Designing an antibody against 50S ribosomal protein L30

The target is 50S ribosomal protein L30 from Gemmatimonadota: MARVRITQTRSTSGHAGVMRRTLLALGLRGREQTVEHEDTPQLRGMLHRVAHLVEVRAANGASPGTREGTGRSARQGSGGE

The starting antibody Fv, numbered sequentially along each chain, is: VH: QVQLKQSDAELVKPGASVKISCKASGYVFTFFRIHWVKQKPEQGLDWIGYIITYIGLTKYNEKFKDKVTLTADKSSSTASMHLNSLTSEDSAVYFCKRDSVDDWYWGQGTTLTVSS VL: DILMTQSHKFMSTSVGDRVSITCKASQDVEDYLAWYQQKPGRSPKVLIYSASSRHTGVPDRFTGSGSGTDFTLTISNVQSEDLTDYFCQQYNSQHSTFGVGTKLELK

A model of the two together, with the target as the first chain:
């Protein structure tokens, strides 16, 4: 199962409340935060609603905050449940 | 450095289909979406849509949703735009572009001429 | 759709002058605004992004200002190569939109 890394690149200021709730459901609470998810149809439905507020990349092969990534990774609970 | 190289100009007949390609180099192709833009002389620029290259998720301007299909081939670092059922109104220069916060690149453009 | 209005389609100037090109958005676009230069037969060249940030390699004589709905591109000490087309783009909304352009001509 492929995993994707999703970085919030824009604030929710001035955008519809469903977009804010969708980002929160993804685990994103602000600009430059990054989360990982499995690439599922449910995930793609959520991404469709917020596509212009995020950037989507492969979960492996990139370090947080690399220049080629342009976004900054949010701290994530690694090793946690 | 970063380059978006588009396919050559096309001269086609009404009713045909065409594929315009945009080959990326100098960066990780799957890290950035590719946008497409249409320019007609003296009519300005229209945003067509984008593709999130890693997962293939597309968004279209409603004006173009029945005309255009966007694809991305990760193995060749190439984004493509397929235009169907061509008419003279489709004659334009088409650009691909990649943008990020501070890093903006445009392809050189592909002129499409639809003529009987 | 957010309408981007450039009030002057043509502006006349002379080499060495200072000229300001305006762009007005129909809705608040914050600072998600870019300015482009385009020469005939060429692709657009980004001059300014984020309303006021100069793109790499763009001369200091190009200055962007404004936020929200009212934006200005100022060209100081106009050079002959600057006598071409300029347009704005908002990229705040999912459906990005462009101004129709302002052609800067020799007086």

All structures and effects on binding here are computed, and none has been tested by experiment.

1. Problem: Heavy-chain Ile55, in CDR-H2, rests against target Val56 and hydrogen-bonds through its backbone to target Arg44. Does changing Ile55 to Val reduce affinity? Solution: No, predicted affinity increases. Valine keeps both contacts and also packs against Arg44, while heavy-chain Lys59 loses a hydrogen bond to target His48 and gains contact with target Ala51. The shorter side chain probably fits more easily beside the target's helix. This mutant becomes the template, the best design so far, on which further changes are made.

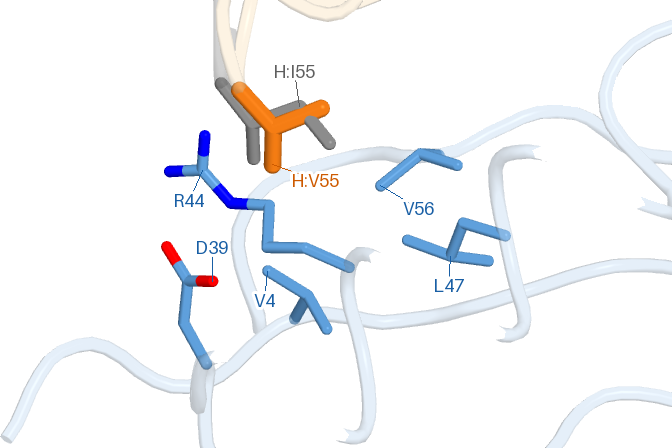
Heavy-chain Ile55 to Val, with the old side chain gray, the new one orange, and target residues including Arg44 and Val56 blue. Dashes in these pictures mark polar contacts in a single prediction; the description keeps to bonds found in a majority of the models.

2. Problem: Heavy-chain Gly56, in CDR-H2, has no stable target contact, and light-chain Gln94, in CDR-L3, lies against target His52. Does changing Gly56 to Asp together with Gln94 to Glu hurt binding? Solution: No, the pair is predicted to help. The antibody shifts on the target, yet Asp56 finds no steady partner and Glu94 still lies against His52. These contacts neither explain the gain nor show which change is responsible. Both enter the template.

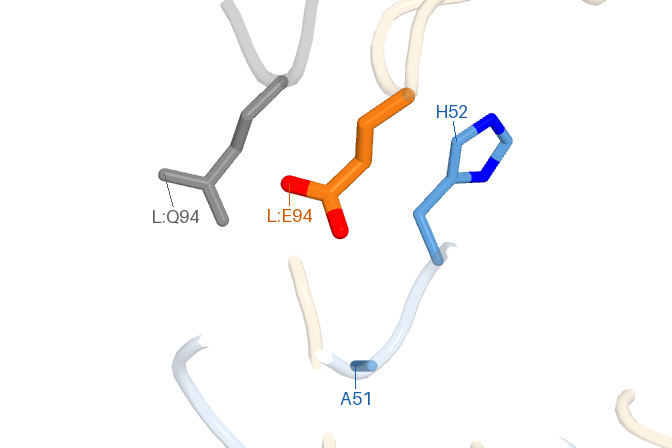
Light-chain Gln94 to Glu, beside target Ala51 and His52.

3. Problem: Light-chain Tyr32, in CDR-L1, packs against target Arg10. Determine whether binding rises after changing Tyr32 to Asp. Solution: No, predicted binding falls sharply. The pose moves, and salt bridges form between Asp32 and Arg10 and between heavy-chain Arg33 and target Glu55. A likely explanation is that charge pairs, which must compete with water, cannot replace the broad surface that an aromatic ring offers arginine. The template keeps Tyr32.

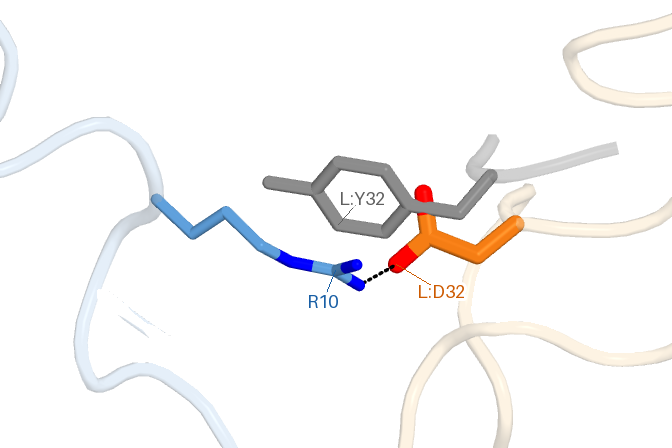
Light-chain Tyr32 to Asp, beside target Arg10.

4. Problem: Heavy-chain Ile52, in CDR-H2, touches target Ala51 and Val56. What is the predicted effect on binding of changing Ile52 to Trp? Solution: Positive. Tryptophan keeps those partners and reaches target Val54. As the pose adjusts, heavy-chain Phe31 gains target Val4, Val56 and Ala58, while heavy-chain Tyr50 lets go of target Ala51 and His52, and heavy-chain Tyr54 leaves target Val4. The large ring plausibly covers this hydrophobic patch more fully. Trp52 joins the template.

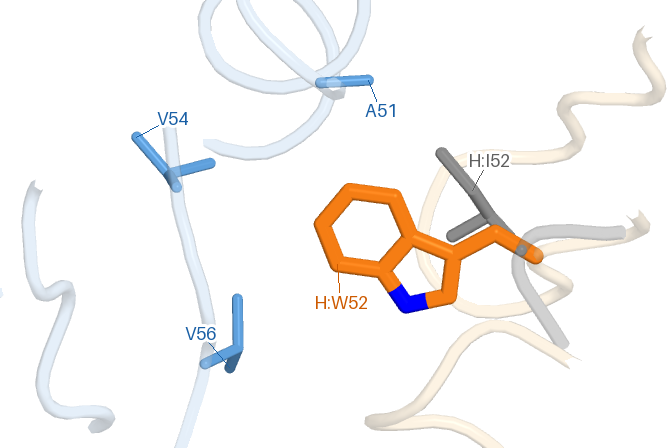
Heavy-chain Ile52 to Trp near target Ala51, Val54 and Val56, with the old binder laid onto the new pose.

5. Problem: Neither heavy-chain Asp103, in CDR-H3, nor light-chain Ser53, in CDR-L2, touches the target consistently. Does changing Asp103 to Glu along with Ser53 to Thr reduce affinity? Solution: No, modelled affinity seems steady. Despite a shift in pose, neither new residue makes a lasting contact, so these conservative changes probably have little to act on. The template stays as it is.

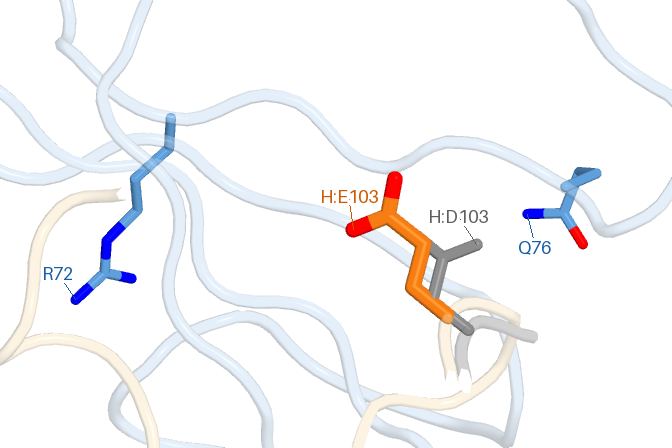
Heavy-chain Asp103 to Glu, with target Arg72 and Gln76.

6. Problem: In the current template, heavy-chain Val55 nestles against target Arg44, Leu47 and His48. Does changing Val55 to Tyr hurt binding? Solution: Yes, it hurts predicted binding badly. The mutant cannot be placed reliably on the target, so its contacts are unknown. Since valine also does better than isoleucine here, the space along the helix is probably too tight for a ring. Val55 stays.

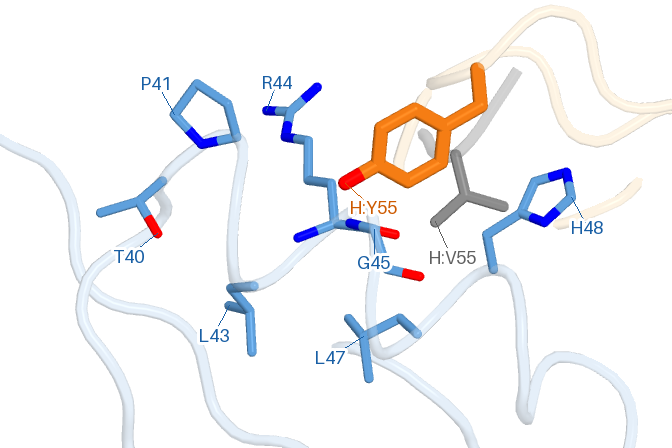
Heavy-chain Val55 to Tyr, laid onto the earlier pose near target Arg44, Leu47 and His48.

7. Problem: Heavy-chain Val101, in CDR-H3, packs against target Thr9 and Glu55, and its backbone hydrogen-bonds to that glutamate. Determine whether binding rises after changing Val101 to Thr. Solution: No, it stays flat in the prediction. In a shifted pose, threonine retains Thr9 but loses its contacts with Glu55. Its branched shape resembles valine's, which may be enough here. The change is not kept.

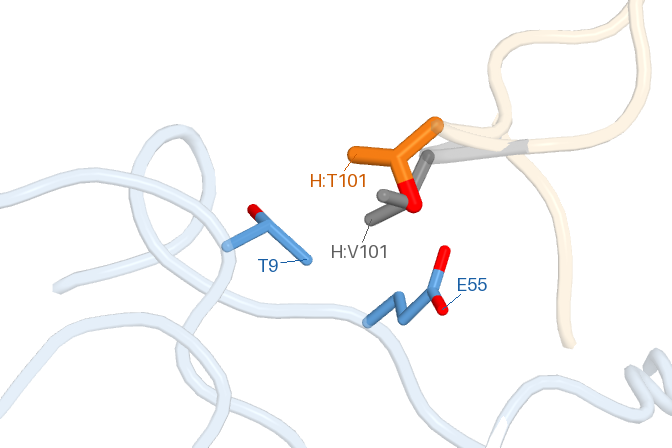
Heavy-chain Val101 to Thr near target Thr9 and Glu55, with the old binder laid onto the new pose.

8. Problem: Consider again heavy-chain Val55, which meets target Arg44, Leu47 and His48. What does changing Val55 to Trp do to predicted binding? Solution: Negative, and strongly so. No dependable pose emerges. Tryptophan helps at heavy-chain position 52, but here it fares like tyrosine, which supports the idea that position 55 has little room for bulk. The template retains valine.

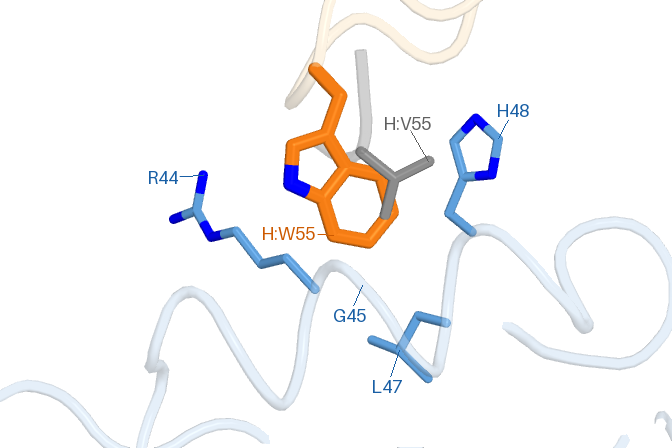
Heavy-chain Val55 to Trp, laid onto the earlier pose near target Arg44, Gly45, Leu47 and His48.

9. Problem: Light-chain Glu94 rests on target His52. Does changing Glu94 to Asp reduce affinity? Solution: No, computed affinity holds about level. The pose moves, and the shorter acid both touches His52 and hydrogen-bonds to it. That bond may simply replace one with water, leaving little net gain. Glu94 remains in the template.

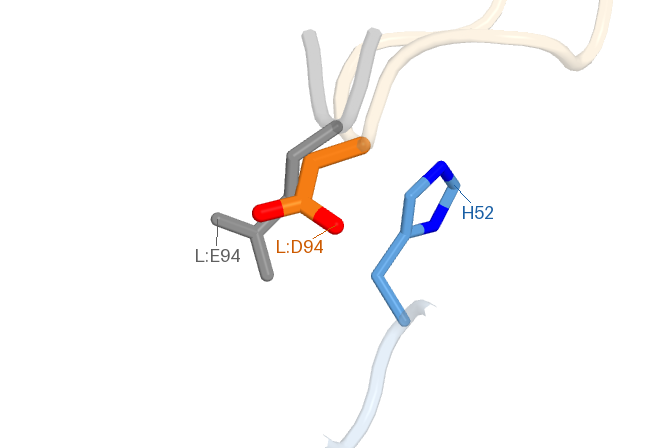
Light-chain Glu94 to Asp, beside target His52.

10. Problem: Light-chain Ser53 has no regular partner on the target. Does changing Ser53 to Thr on its own hurt binding? Solution: No, predicted binding is essentially unchanged. Threonine finds no partner either, and its extra methyl group presumably lies too far from the target to matter. The template keeps serine.

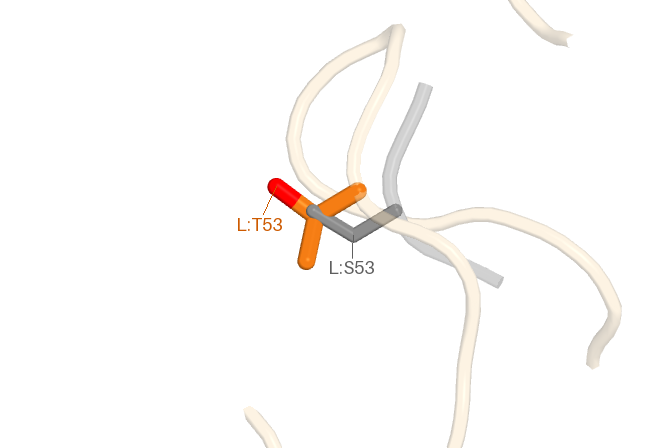
Light-chain Ser53 to Thr, with no target residue close enough to be drawn.

11. Problem: Heavy-chain Val101 contacts target Thr9 and Glu55, whereas heavy-chain Asp103 has no stable contact. Determine whether binding rises after combining Val101 to Thr with Asp103 to Glu. Solution: No, modelled binding stays flat. Thr101 keeps the backbone hydrogen bond to Glu55 and adds one from its side chain, but valine's packing is lost. Glu103 forms a salt bridge with target Arg57. The polar gains may only offset the lost packing and the cost of shedding water. Neither change is carried forward.

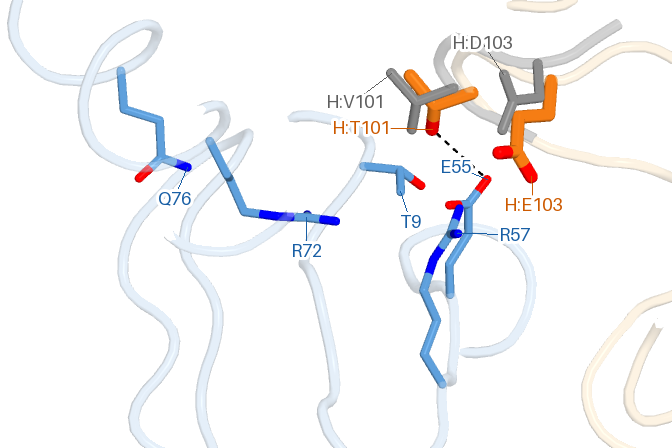
Heavy-chain Val101 to Thr and Asp103 to Glu, with target residues including Thr9, Glu55 and Arg57.

12. Problem: Heavy-chain Phe31, in CDR-H1, lies across target Val4, Val56, Arg57 and Ala58. What is the expected effect on binding of changing Phe31 to Tyr? Solution: Neutral. Tyrosine covers the same residues, suggesting that the ring does the work and the hydroxyl is merely tolerated. Phe31 stays.

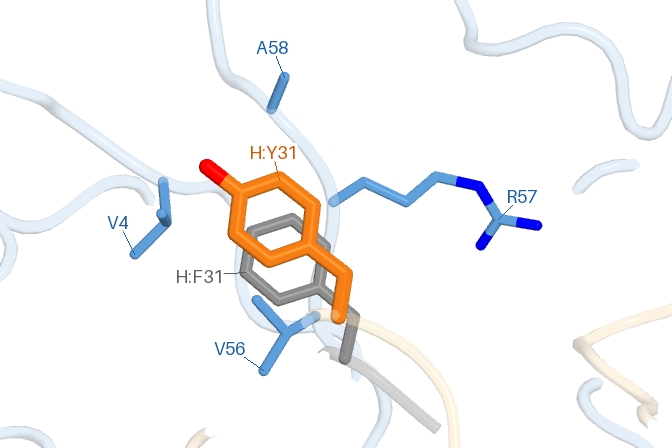
Heavy-chain Phe31 to Tyr, with target Val4, Val56, Arg57 and Ala58.

13. Problem: Light-chain Asn92, in CDR-L3, only grazes target Arg10 and His52. Does changing Asn92 to Glu reduce affinity? Solution: No, predicted affinity seems steady. Glu92 hydrogen-bonds to His52 through its backbone. The new carboxylate itself has no steady partner, which may be why it adds nothing. The template is unchanged.

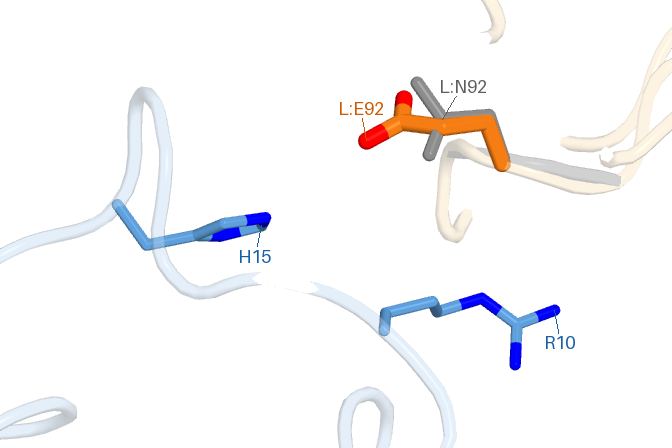
Light-chain Asn92 to Glu near target Arg10 and His15, with the old binder laid onto the new pose.

14. Problem: Heavy-chain Arg33, in CDR-H1, hydrogen-bonds to the backbone of target Ala51 and Val54. Heavy-chain Tyr54, in CDR-H2, packs among target Asp39, Arg44, Leu47 and Val56, hydrogen-bonding to Asp39 and, through its backbone, to Arg44. Does changing Arg33 to Phe together with Tyr54 to Val hurt binding? Solution: Yes, predicted binding suffers greatly, and the mutant has no trustworthy pose. A phenylalanine side chain cannot donate arginine's hydrogen bonds, and valine lacks tyrosine's reach and hydroxyl. Either loss, or both, could be responsible. Neither change is kept.

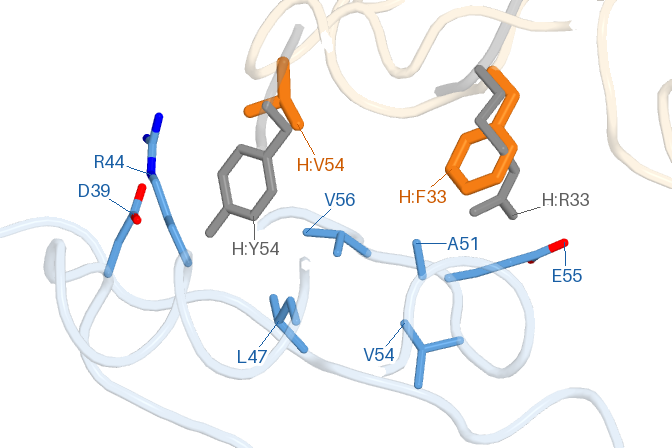
Heavy-chain Arg33 to Phe and Tyr54 to Val, laid onto the earlier pose near target Asp39, Arg44, Ala51 and Val54.

15. Problem: Light-chain Ser50, in CDR-L2, brushes target Arg31. Determine whether binding rises after changing Ser50 to Gln. Solution: No, computed binding stays level. Glutamine makes only glancing contact with target Arg31 and Glu32. Light-chain Tyr32 moves its hydrogen bond from the backbone of target Ser11 to that of target Thr9, and the backbone of light-chain Asn92 bonds to target Arg10. This looks like a rearrangement of little net value. Ser50 stays.

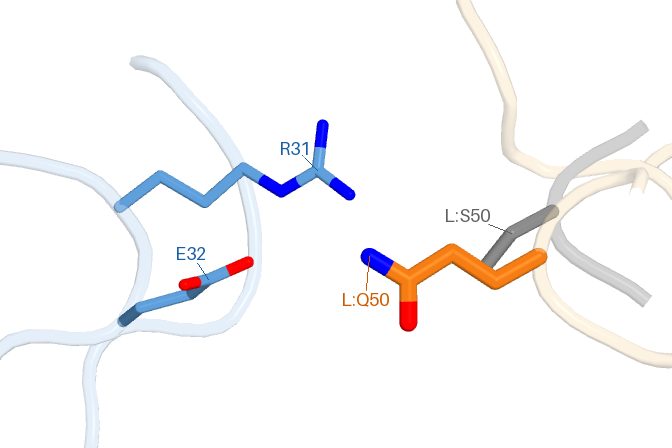
Light-chain Ser50 to Gln, with target Arg31 and Glu32.

16. Problem: Heavy-chain Asp103 makes no persistent target contact. How does changing Asp103 to Glu alone affect predicted binding? Solution: Neutral. The pose shifts and Glu103 touches target Gly65. Across the mutants that carry it, this glutamate never settles on the same partner, which suggests a peripheral position. The template keeps aspartate.

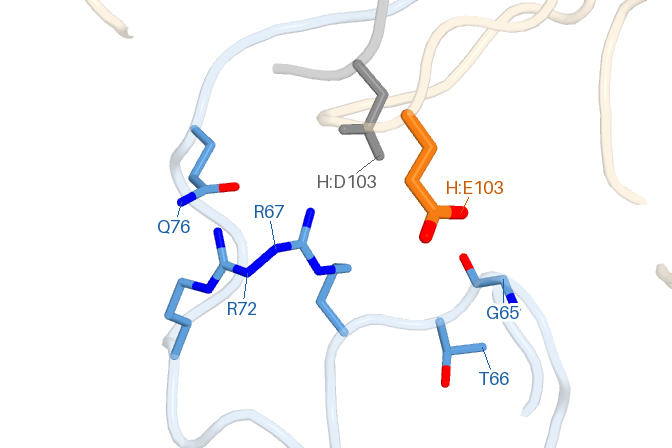
Heavy-chain Asp103 to Glu, with target residues including Gly65, Arg67 and Arg72.

17. Problem: Heavy-chain Tyr54 sits among target Asp39, Arg44, Leu47 and Val56, while heavy-chain Asp56 just skims target His48. Does changing Tyr54 to Arg along with Asp56 to Glu reduce affinity? Solution: Yes, predicted affinity drops steeply. No reliable complex is available to inspect. Losing the ring and putting a positive charge near target Arg44 is the likelier cause, especially as the other mutant lacking Tyr54 also fares badly, but neither mutant isolates that position. The template takes neither change.

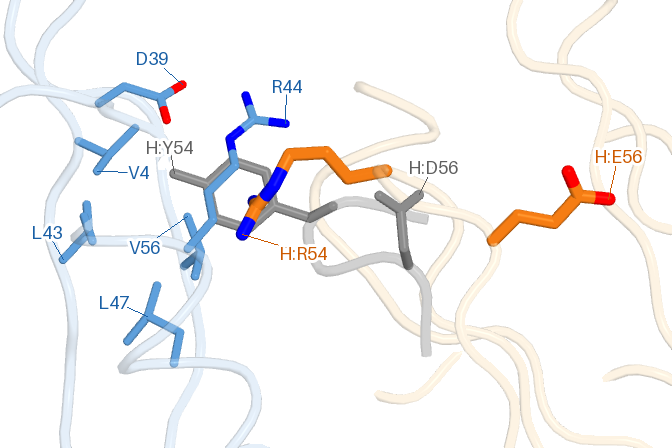
Heavy-chain Tyr54 to Arg and Asp56 to Glu, laid onto the earlier pose near target Asp39, Arg44, Leu47 and Val56.

18. Problem: Light-chain Glu94 lies against target His52. Does changing Glu94 to Gln, the starting residue, hurt binding? Solution: No, modelled binding is essentially unchanged. The pose shifts, but glutamine still rests on His52, so the charge appears dispensable. This hints that heavy-chain Asp56 accounts for the gain in mutant 2, although the template has since acquired heavy-chain Trp52, so the comparison is indirect. Glu94 stays.

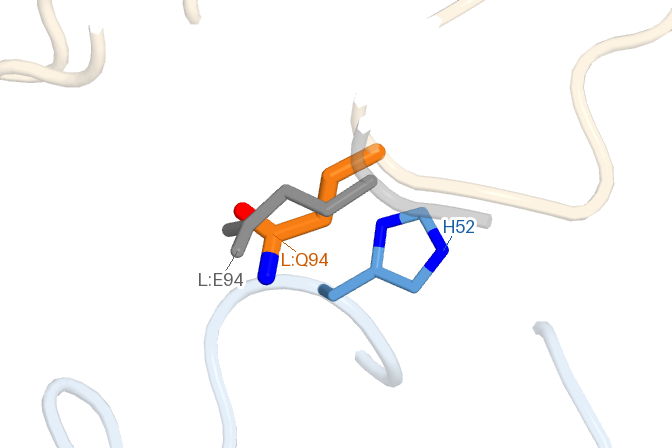
Light-chain Glu94 to Gln, beside target His52.

The best design overall is mutant 4, which carries heavy-chain Ile52 to Trp, Ile55 to Val and Gly56 to Asp, plus light-chain Gln94 to Glu. It is predicted to bind far better than the starting antibody, and its interface is modelled with confidence.

Its sequence is: VH: QVQLKQSDAELVKPGASVKISCKASGYVFTFFRIHWVKQKPEQGLDWIGYIWTYVDLTKYNEKFKDKVTLTADKSSSTASMHLNSLTSEDSAVYFCKRDSVDDWYWGQGTTLTVSS VL: DILMTQSHKFMSTSVGDRVSITCKASQDVEDYLAWYQQKPGRSPKVLIYSASSRHTGVPDRFTGSGSGTDFTLTISNVQSEDLTDYFCQQYNSEHSTFGVGTKLELK

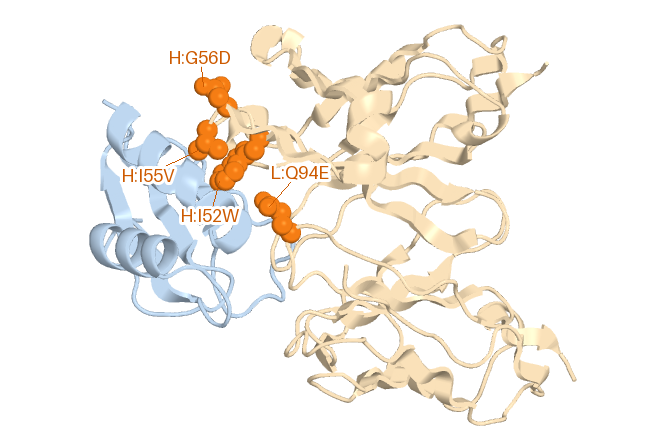
The whole final complex, with the target pale blue, the binder pale orange and side chains that differ from the start as orange spheres.

What, then, does this target want from a binder? The predictions favor aromatic cover for the hydrophobic surface around target Val56: tryptophan at heavy-chain position 52, and phenylalanine or tyrosine at heavy-chain position 31. Against the helix bearing target Arg44, Leu47 and His48, they favor a small hydrophobic side chain, valine, at heavy-chain position 55. Aspartate next to it at position 56 may help, for reasons the contacts do not reveal.

They also favor keeping heavy-chain Arg33, which bonds to the target's backbone, and heavy-chain Tyr54, which combines packing with a hydrogen bond to target Asp39, though the evidence for both comes from paired changes. On the light chain, they favor Tyr32, whose ring lies against target Arg10 and Arg31. Heavy-chain positions 101 and 103 and light-chain positions 50, 53, 92 and 94 accept the polar alternatives tried on the final template, with little predicted effect.

The things to avoid are a bulky ring at heavy-chain position 55, a small acid in place of light-chain Tyr32, and the paired changes that remove heavy-chain Tyr54. In these models, a side chain that fits the local surface counts for more than an added salt bridge or hydrogen bond.